The target was an outer membrane efflux protein from Thalassobium sp. R2A62.

Target sequence: MKVEAESSRAVASAIAARAGYLPGVSLTGAVGSGGSRANIGVSADNGYGWGKGASLKAIEAEEAAAAARVGQSREDANRVLRSLEAQLASLNTQQGERESIAAQAKANFELFDEQYRAGQRTVMDVISVYETHLDTQADAAVVKYQKARVRLAIANERGTLVEGERI

Starting minibinder sequence: DDLEDEILAIIEDDEREIDRNADKAERRLDEIGDEVDEEPDPEERRRRKKEVKKAKKRLKKIFKKTRRRIDELYEDAE

A model of the two together, with the target as the first chain:
């Protein structure tokens, strides 16, 4: 994983170089696009060249914070993916239900139109059930659209997960 | 790219089906109007003409409502 391998190299680089607290900035840059999070970069201590024991402890604390942040970021991404997959399963069920309701509304409209031709229904009765048919058709279209949006979101999330793992 | 095109195609397919449904309904109502013109009782003919006119107005409102819902999908897709 570029992030994990880079975290390991960043720690070694911080020991060898002044860091300018590079890990905080670098990790914040990679994770900062993800919204609110711990501001590890603001806690950077650039007192290098003195307090060798204190410098090592600070580096060890930064390593632990970075590892925890990567782990939390991966868990967050998996949680989002599971949530999206649950949404997709729900939308698949809804699509079937909405299509069935639309088919029933269409059949009812056709029945009412036949009953109008037989003198048993008014034209306003037929229009009323036609409105229901059209509404159910639109409802099914909305669910179909929402399903496609969730499929897109899943694809994007899986692409992000794969990239994160390679780092 | 391809996924955004797929989403737009879904909306376009459903819009086309709804438009076909709307055209059928409008033609059917015109046919009913023609049948009303053949009603021999003048009082009943007048009553049924009023009803058909009212139904046509209602149908136009229904289509306007549905068109707005479809337009919202296009806006959300953008």

All structures and binding effects described here are model predictions, and experiments might show something different.

The first design made two changes to the binder, E35V and E51Q. E35, in the first helix, had no stable contact with the target, while E51, in the second, lay against target V123. Predicted affinity fell sharply. The complex could not be modelled with confidence, so the contacts offered no explanation, and the starting sequence remained the working design.

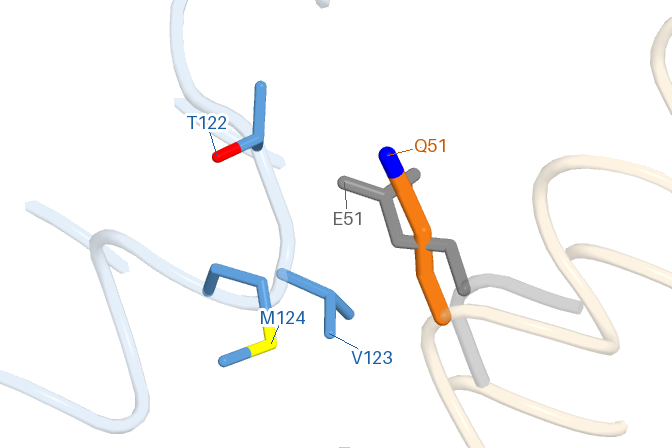
E51Q is shown near target T122, V123 and M124, with the old side chain gray, the new one orange and target residues blue. Each close-up shows one of several predicted models, with close polar atoms joined by dashes; the description keeps to bonds found in a majority of the models.

The second design combined E6D and K54F. Binder E6 had formed a salt bridge with target R151, and K54 had rested on target M124. The pair was predicted to impair binding and was dropped. F54 still met M124, but D6 had no lasting contact. Aspartate may have been too short to reach R151, although the two changes were not separated.

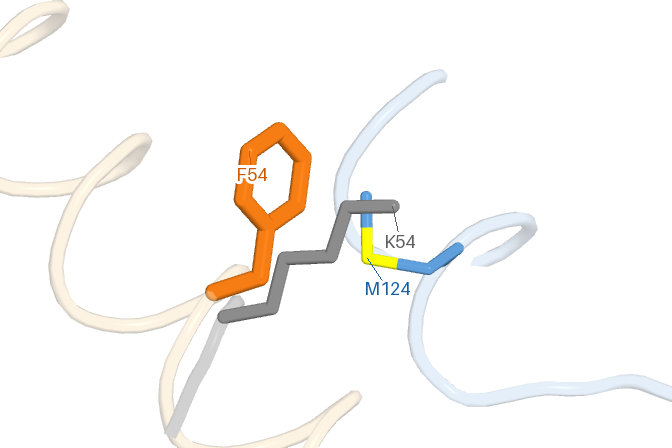
K54F is shown with target M124.

R69K and D76E each preserved a charge in the second helix. Binder R69 had touched target A138 and paired with D139, while D76 had engaged target Y145 and R149. This design scored below the working design. K69 kept its salt bridge but left A138, and E76 kept its hydrogen bonds but lost the salt bridge to R149. Side-chain shape therefore seemed to matter as well as charge.

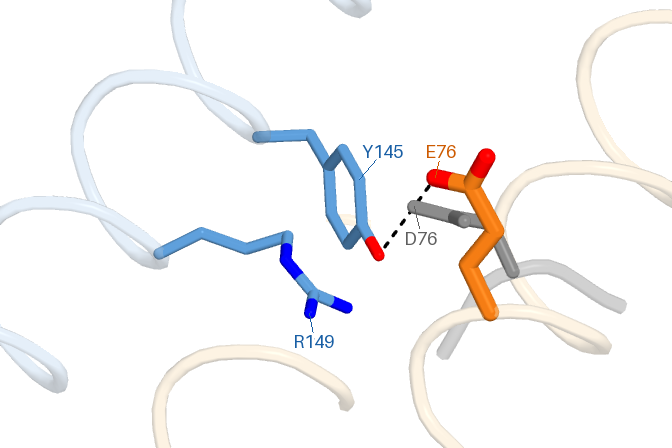
D76E is shown with target Y145 and R149.

R48H and L73F altered opposite ends of the same helix. Binder R48 had hydrogen-bonded to target Y116, and L73 had nestled against target V142 and Y145. Together the changes were predicted to weaken binding greatly, and no reliable binding arrangement emerged. A shorter histidine might have missed Y116, or a phenylalanine ring might have crowded the leucine's site, but neither idea could be checked.

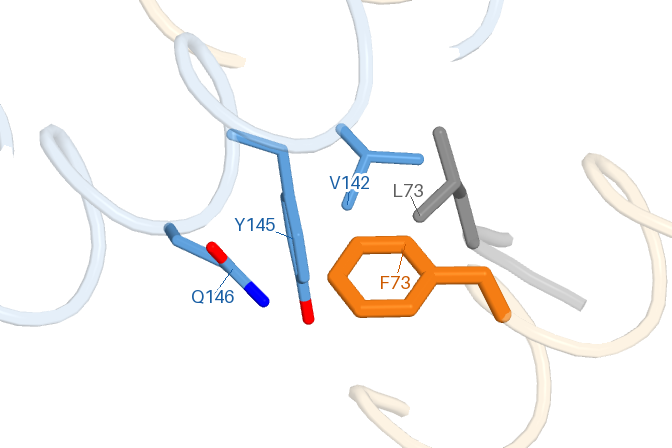
L73F is shown with target V142, Y145 and Q146, with the variant superimposed on the earlier design's pose.

The next design paired R28I with E35A. Binder R28 had formed a salt bridge with target D113, despite lying near the positively charged R117, and E35 had no persistent partner. Predicted affinity fell. I28 settled against target F109, A35 stayed out of contact, and binder K24 and E31 formed salt bridges with target E110 and R117, respectively. These gains apparently did not make up for losing the pairing with D113.

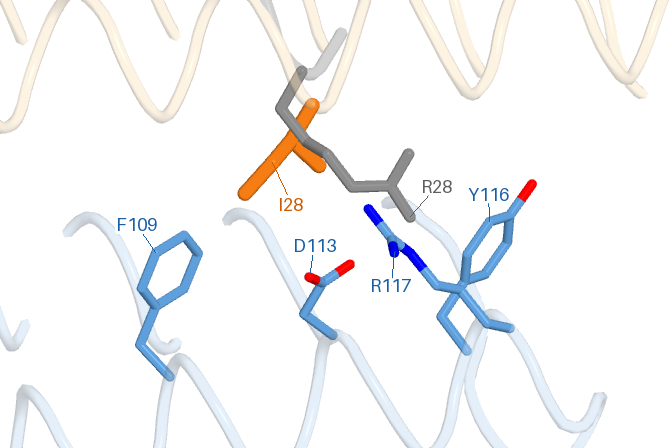
R28I is shown with target F109, D113, Y116 and R117.

E51D and F63H both placed smaller side chains in the second helix. Binder E51 had contacted target V123, and F63 had lain against target Y130 and L134. The combination was predicted to improve binding and became the working design. Both new residues only grazed the target, and binder E17 lost its hydrogen bond to target Q137. However, binder N21 and I62 gained contact with target L134, and I62 also reached I127. The helices may have seated more closely, though neither change could be credited alone.

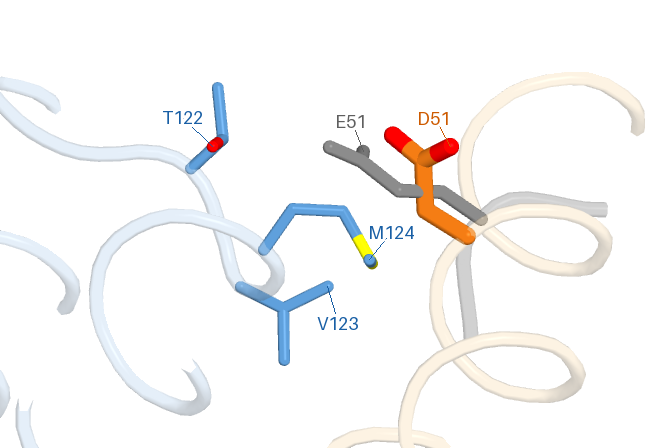
E51D is shown with target T122, V123 and M124.

I18V and R58N followed. Binder I18 had touched target L134 and Q137, while R58 had lain along target I127 and S128, hydrogen-bonding to S128 and pairing with E131. The design scored far below the working design. Both replacements made only glancing contact, and binder K65 also lost its salt bridge to E131. Leaving that acidic residue without its basic partners was a plausible cause, possibly compounded by the smaller valine.

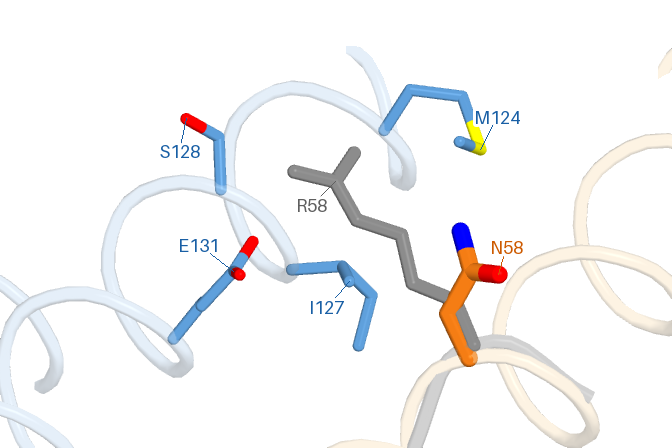
R58N is shown with target M124, I127, S128 and E131.

R28N was tested alone, replacing the binder arginine that paired with target D113 beside R117. It was predicted to be very harmful. N28 merely brushed target F109, and other first-helix contacts with target Y130, L134 and L152 disappeared. As with R28I, binder E31 picked up R117 without rescuing the design. The bridge to D113 thus appeared to help position the helix and to outweigh any repulsion from R117.

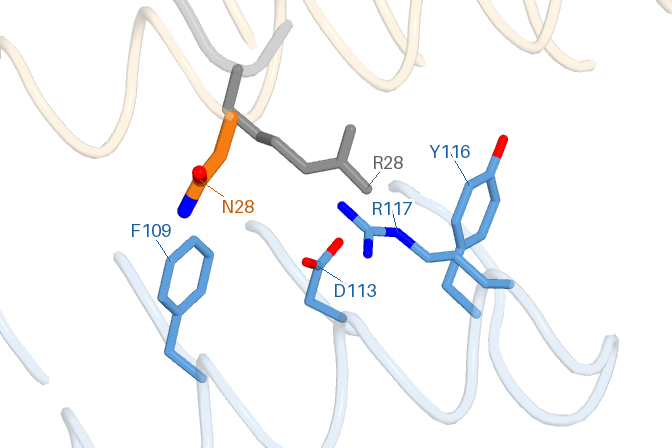
R28N is shown with target F109, D113, Y116 and R117.

E17M exchanged an acidic side chain for a nonpolar one at a binder position that only skimmed target Q137. Predicted affinity was essentially unchanged, and the change was not kept. Methionine skimmed Q137 in the same way, suggesting that this position contributed little with either residue.

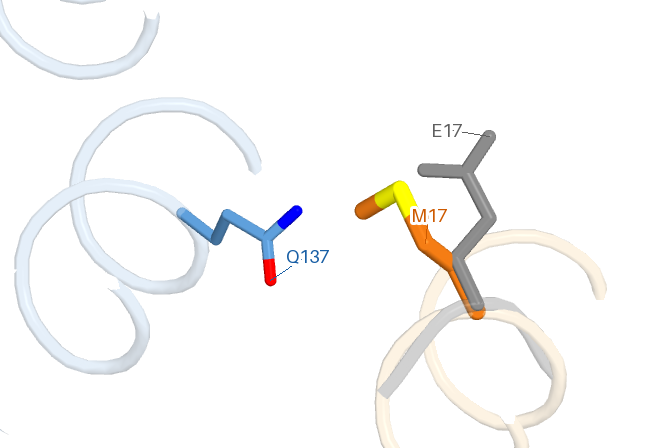
E17M is shown with target Q137.

V52Y put an aromatic ring where the binder's valine had only lightly touched target V123. It was predicted to strengthen binding and was carried forward. Y52 made no more contact than valine had, so the benefit was probably indirect. Binder H63 now lay against target Y130 and hydrogen-bonded to it, and D14 drew closer to target K144, while N21 gave up hydrogen bonds to target Y130 and H133.

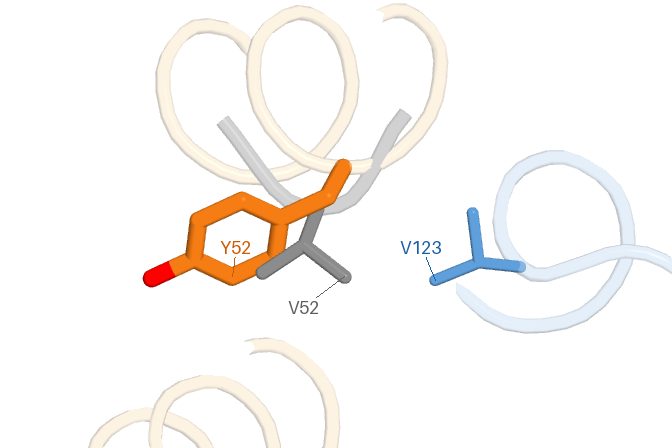
V52Y is shown with target V123.

L3V shortened a side chain near the binder's N-terminus that had rested on target R151 and L152. The change was predicted to be harmless but brought no gain, and L3 was retained. Valine left R151 yet still covered L152, which may have been all this position required.

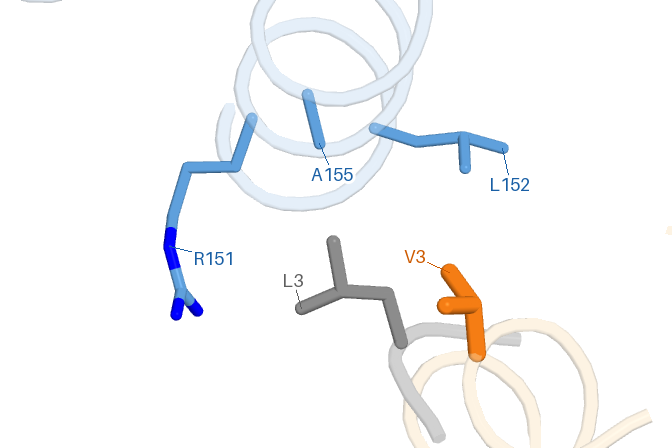
L3V is shown with target R151, L152 and A155.

Another design joined I18S to A77P. Binder I18 had contacted target Q137, and A77 had touched target Y145 and shared a backbone hydrogen bond with it. Predicted affinity fell. S18 lost touch with the target, and P77 left Y145 and only grazed R149. Proline may have distorted the helix end that held Y145, but the loss of bulk at position 18 could also have contributed.

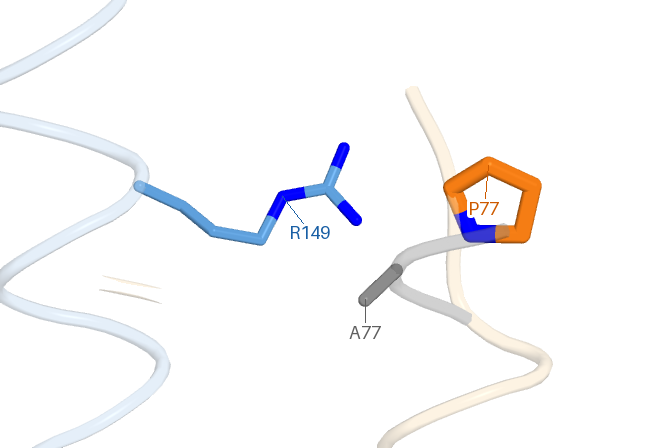
A77P is shown with target R149, with the old binder superimposed on the new pose.

D1S and D14F each removed an acidic residue from the binder. D1 had no regular target contact, whereas D14 had lain against target A141 and K144 and formed a salt bridge with the latter. The pair was predicted to be helpful and entered the working design. S1 only brushed target L152, but F14 spread over target Q137, A138 and A141. Small alanines leave room for a ring, and covering them plausibly repaid the lost salt bridge, although D14F was never tested alone.

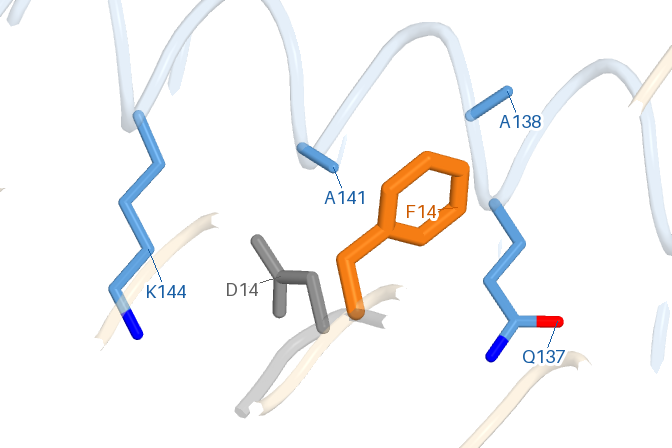
D14F is shown with target Q137, A138, A141 and K144.

I18L moved the branch point of a binder side chain that by then made only light contact with target L134 and Q137. The design scored level with the working design and was set aside. Leucine still grazed L134, and binder E17 came against Q137. Two nonpolar residues of equal size appeared interchangeable here.

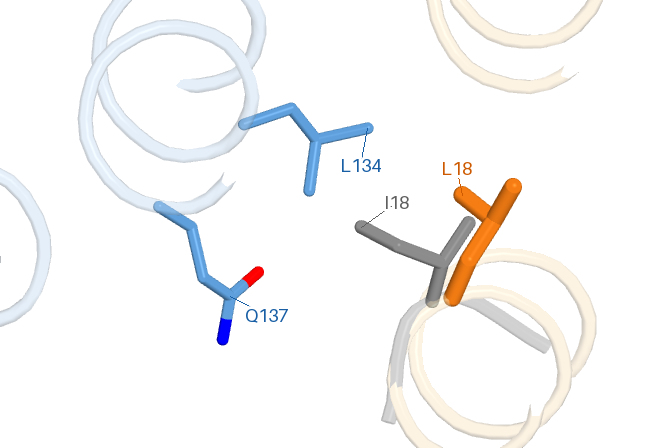
I18L is shown with target L134 and Q137.

K65R replaced the binder lysine that formed salt bridges with target E131 and D135. Predicted affinity barely moved, and lysine stayed. Arginine preserved the pairing with both acids, so either long, positive side chain seemed to suit this site.

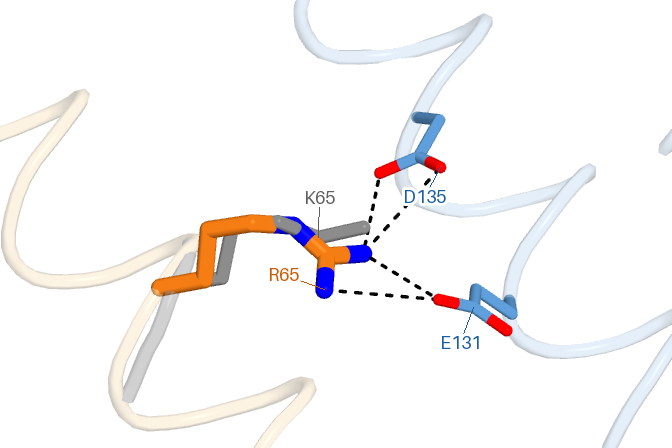
K65R is shown with target E131 and D135.

N21F substituted a ring for a binder asparagine that had touched target L134, hydrogen-bonded to Q137 and shared a backbone hydrogen bond with Y130. The change was predicted to be neutral and was not adopted. F21 lay against target K106, H133, L134 and Q137 but made no hydrogen bonds, so broader packing may simply have offset the lost polar contacts.

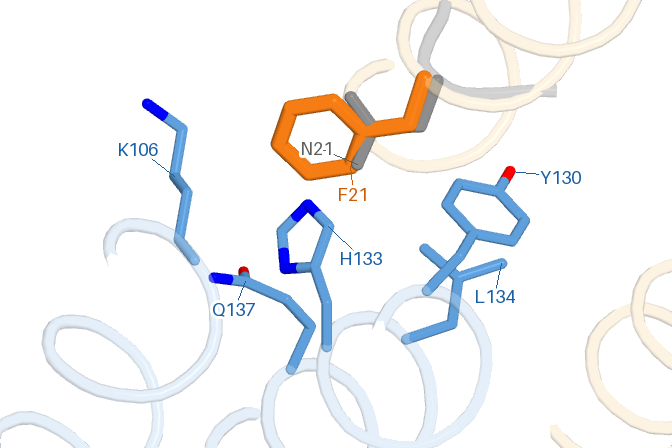
N21F is shown with target K106, Y130, H133, L134 and Q137.

K54M removed the charge from the binder residue resting on target M124. Predicted binding was about the same, and the working design stood. Methionine met M124 as lysine, and earlier phenylalanine, had done, suggesting that the contact relied on the nonpolar part of the side chain. Binder R48 lost its hydrogen bond to target Y116, as it had with K65R, again at no evident cost.

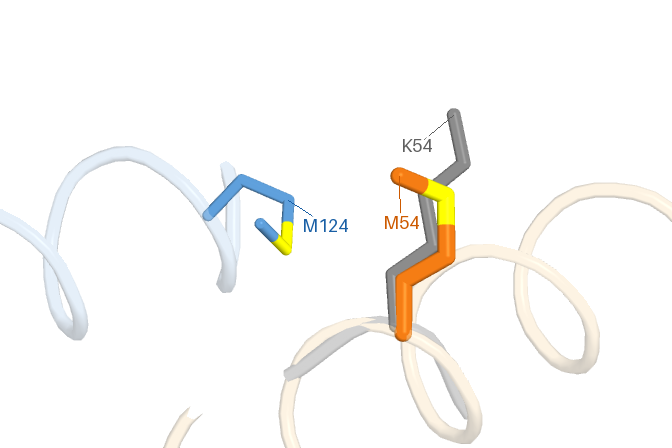
K54M is shown with target M124.

I10W and A25M enlarged two residues in the first helix. Binder I10 had lain against target K144 and Y145, and A25 against target Y130. The pair was predicted to impair binding and was discarded. W10 traded Y145 for A148, and M25 additionally reached target F109, but binder I7, N21 and I62 lost contacts with target L152, Y130 and I127, respectively. The added bulk may have shifted the helices out of place.

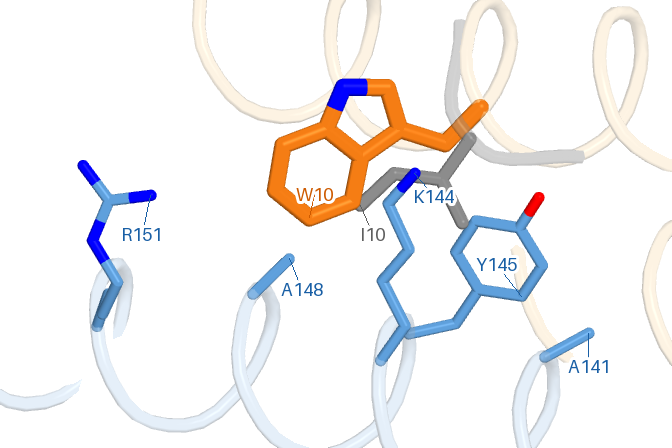
I10W is shown with target A141, K144, Y145, A148 and R151.

The best design overall carried D1S, D14F, E51D, V52Y and F63H. It scored far above the starting design in predicted binding, and its interface was modelled with confidence.

Final minibinder sequence: SDLEDEILAIIEDFEREIDRNADKAERRLDEIGDEVDEEPDPEERRRRKKDYKKAKKRLKKIHKKTRRRIDELYEDAE

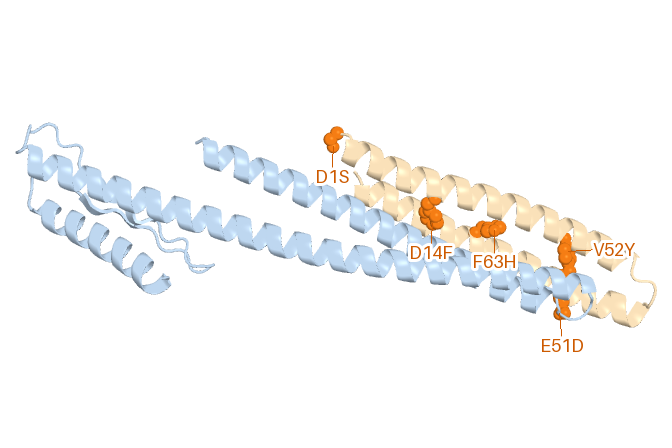
The whole final complex is shown with the target pale blue, the binder pale orange and the side chains that differ from the start as orange spheres.

Taken together, the predictions favored two helices laying nonpolar side chains along the target's helical surface. Binder I7, I10, I11 and L73 gathered around target Y145, while L59 and I62 covered target I127 and Y130. The favored design also had an aromatic residue at position 14 over target A138 and A141, and a histidine at 63 that hydrogen-bonded to target Y130. Tyrosine at 52 was predicted to help despite little direct contact, and aspartate at 51 was supported only together with H63.

Around this core, the predictions favored charged side chains long enough to reach their partners. The clearest case was binder R28 facing target D113. Evidence from paired changes also supported keeping binder R58 against target E131, E6 against R151, R69 against D139 and D76 against R149. Position 65 accepted lysine or arginine opposite target E131 and D135, and positions 3, 17, 18, 21 and 54 each tolerated at least one substitution.

The predictions argued most directly against replacing R28 with an uncharged residue. They also disfavored designs that shortened residues 6, 18 or 58, enlarged residues 10, 25 or 73, or placed proline at 77, and the one combining E35V with E51Q, although each of these changes was seen only alongside another.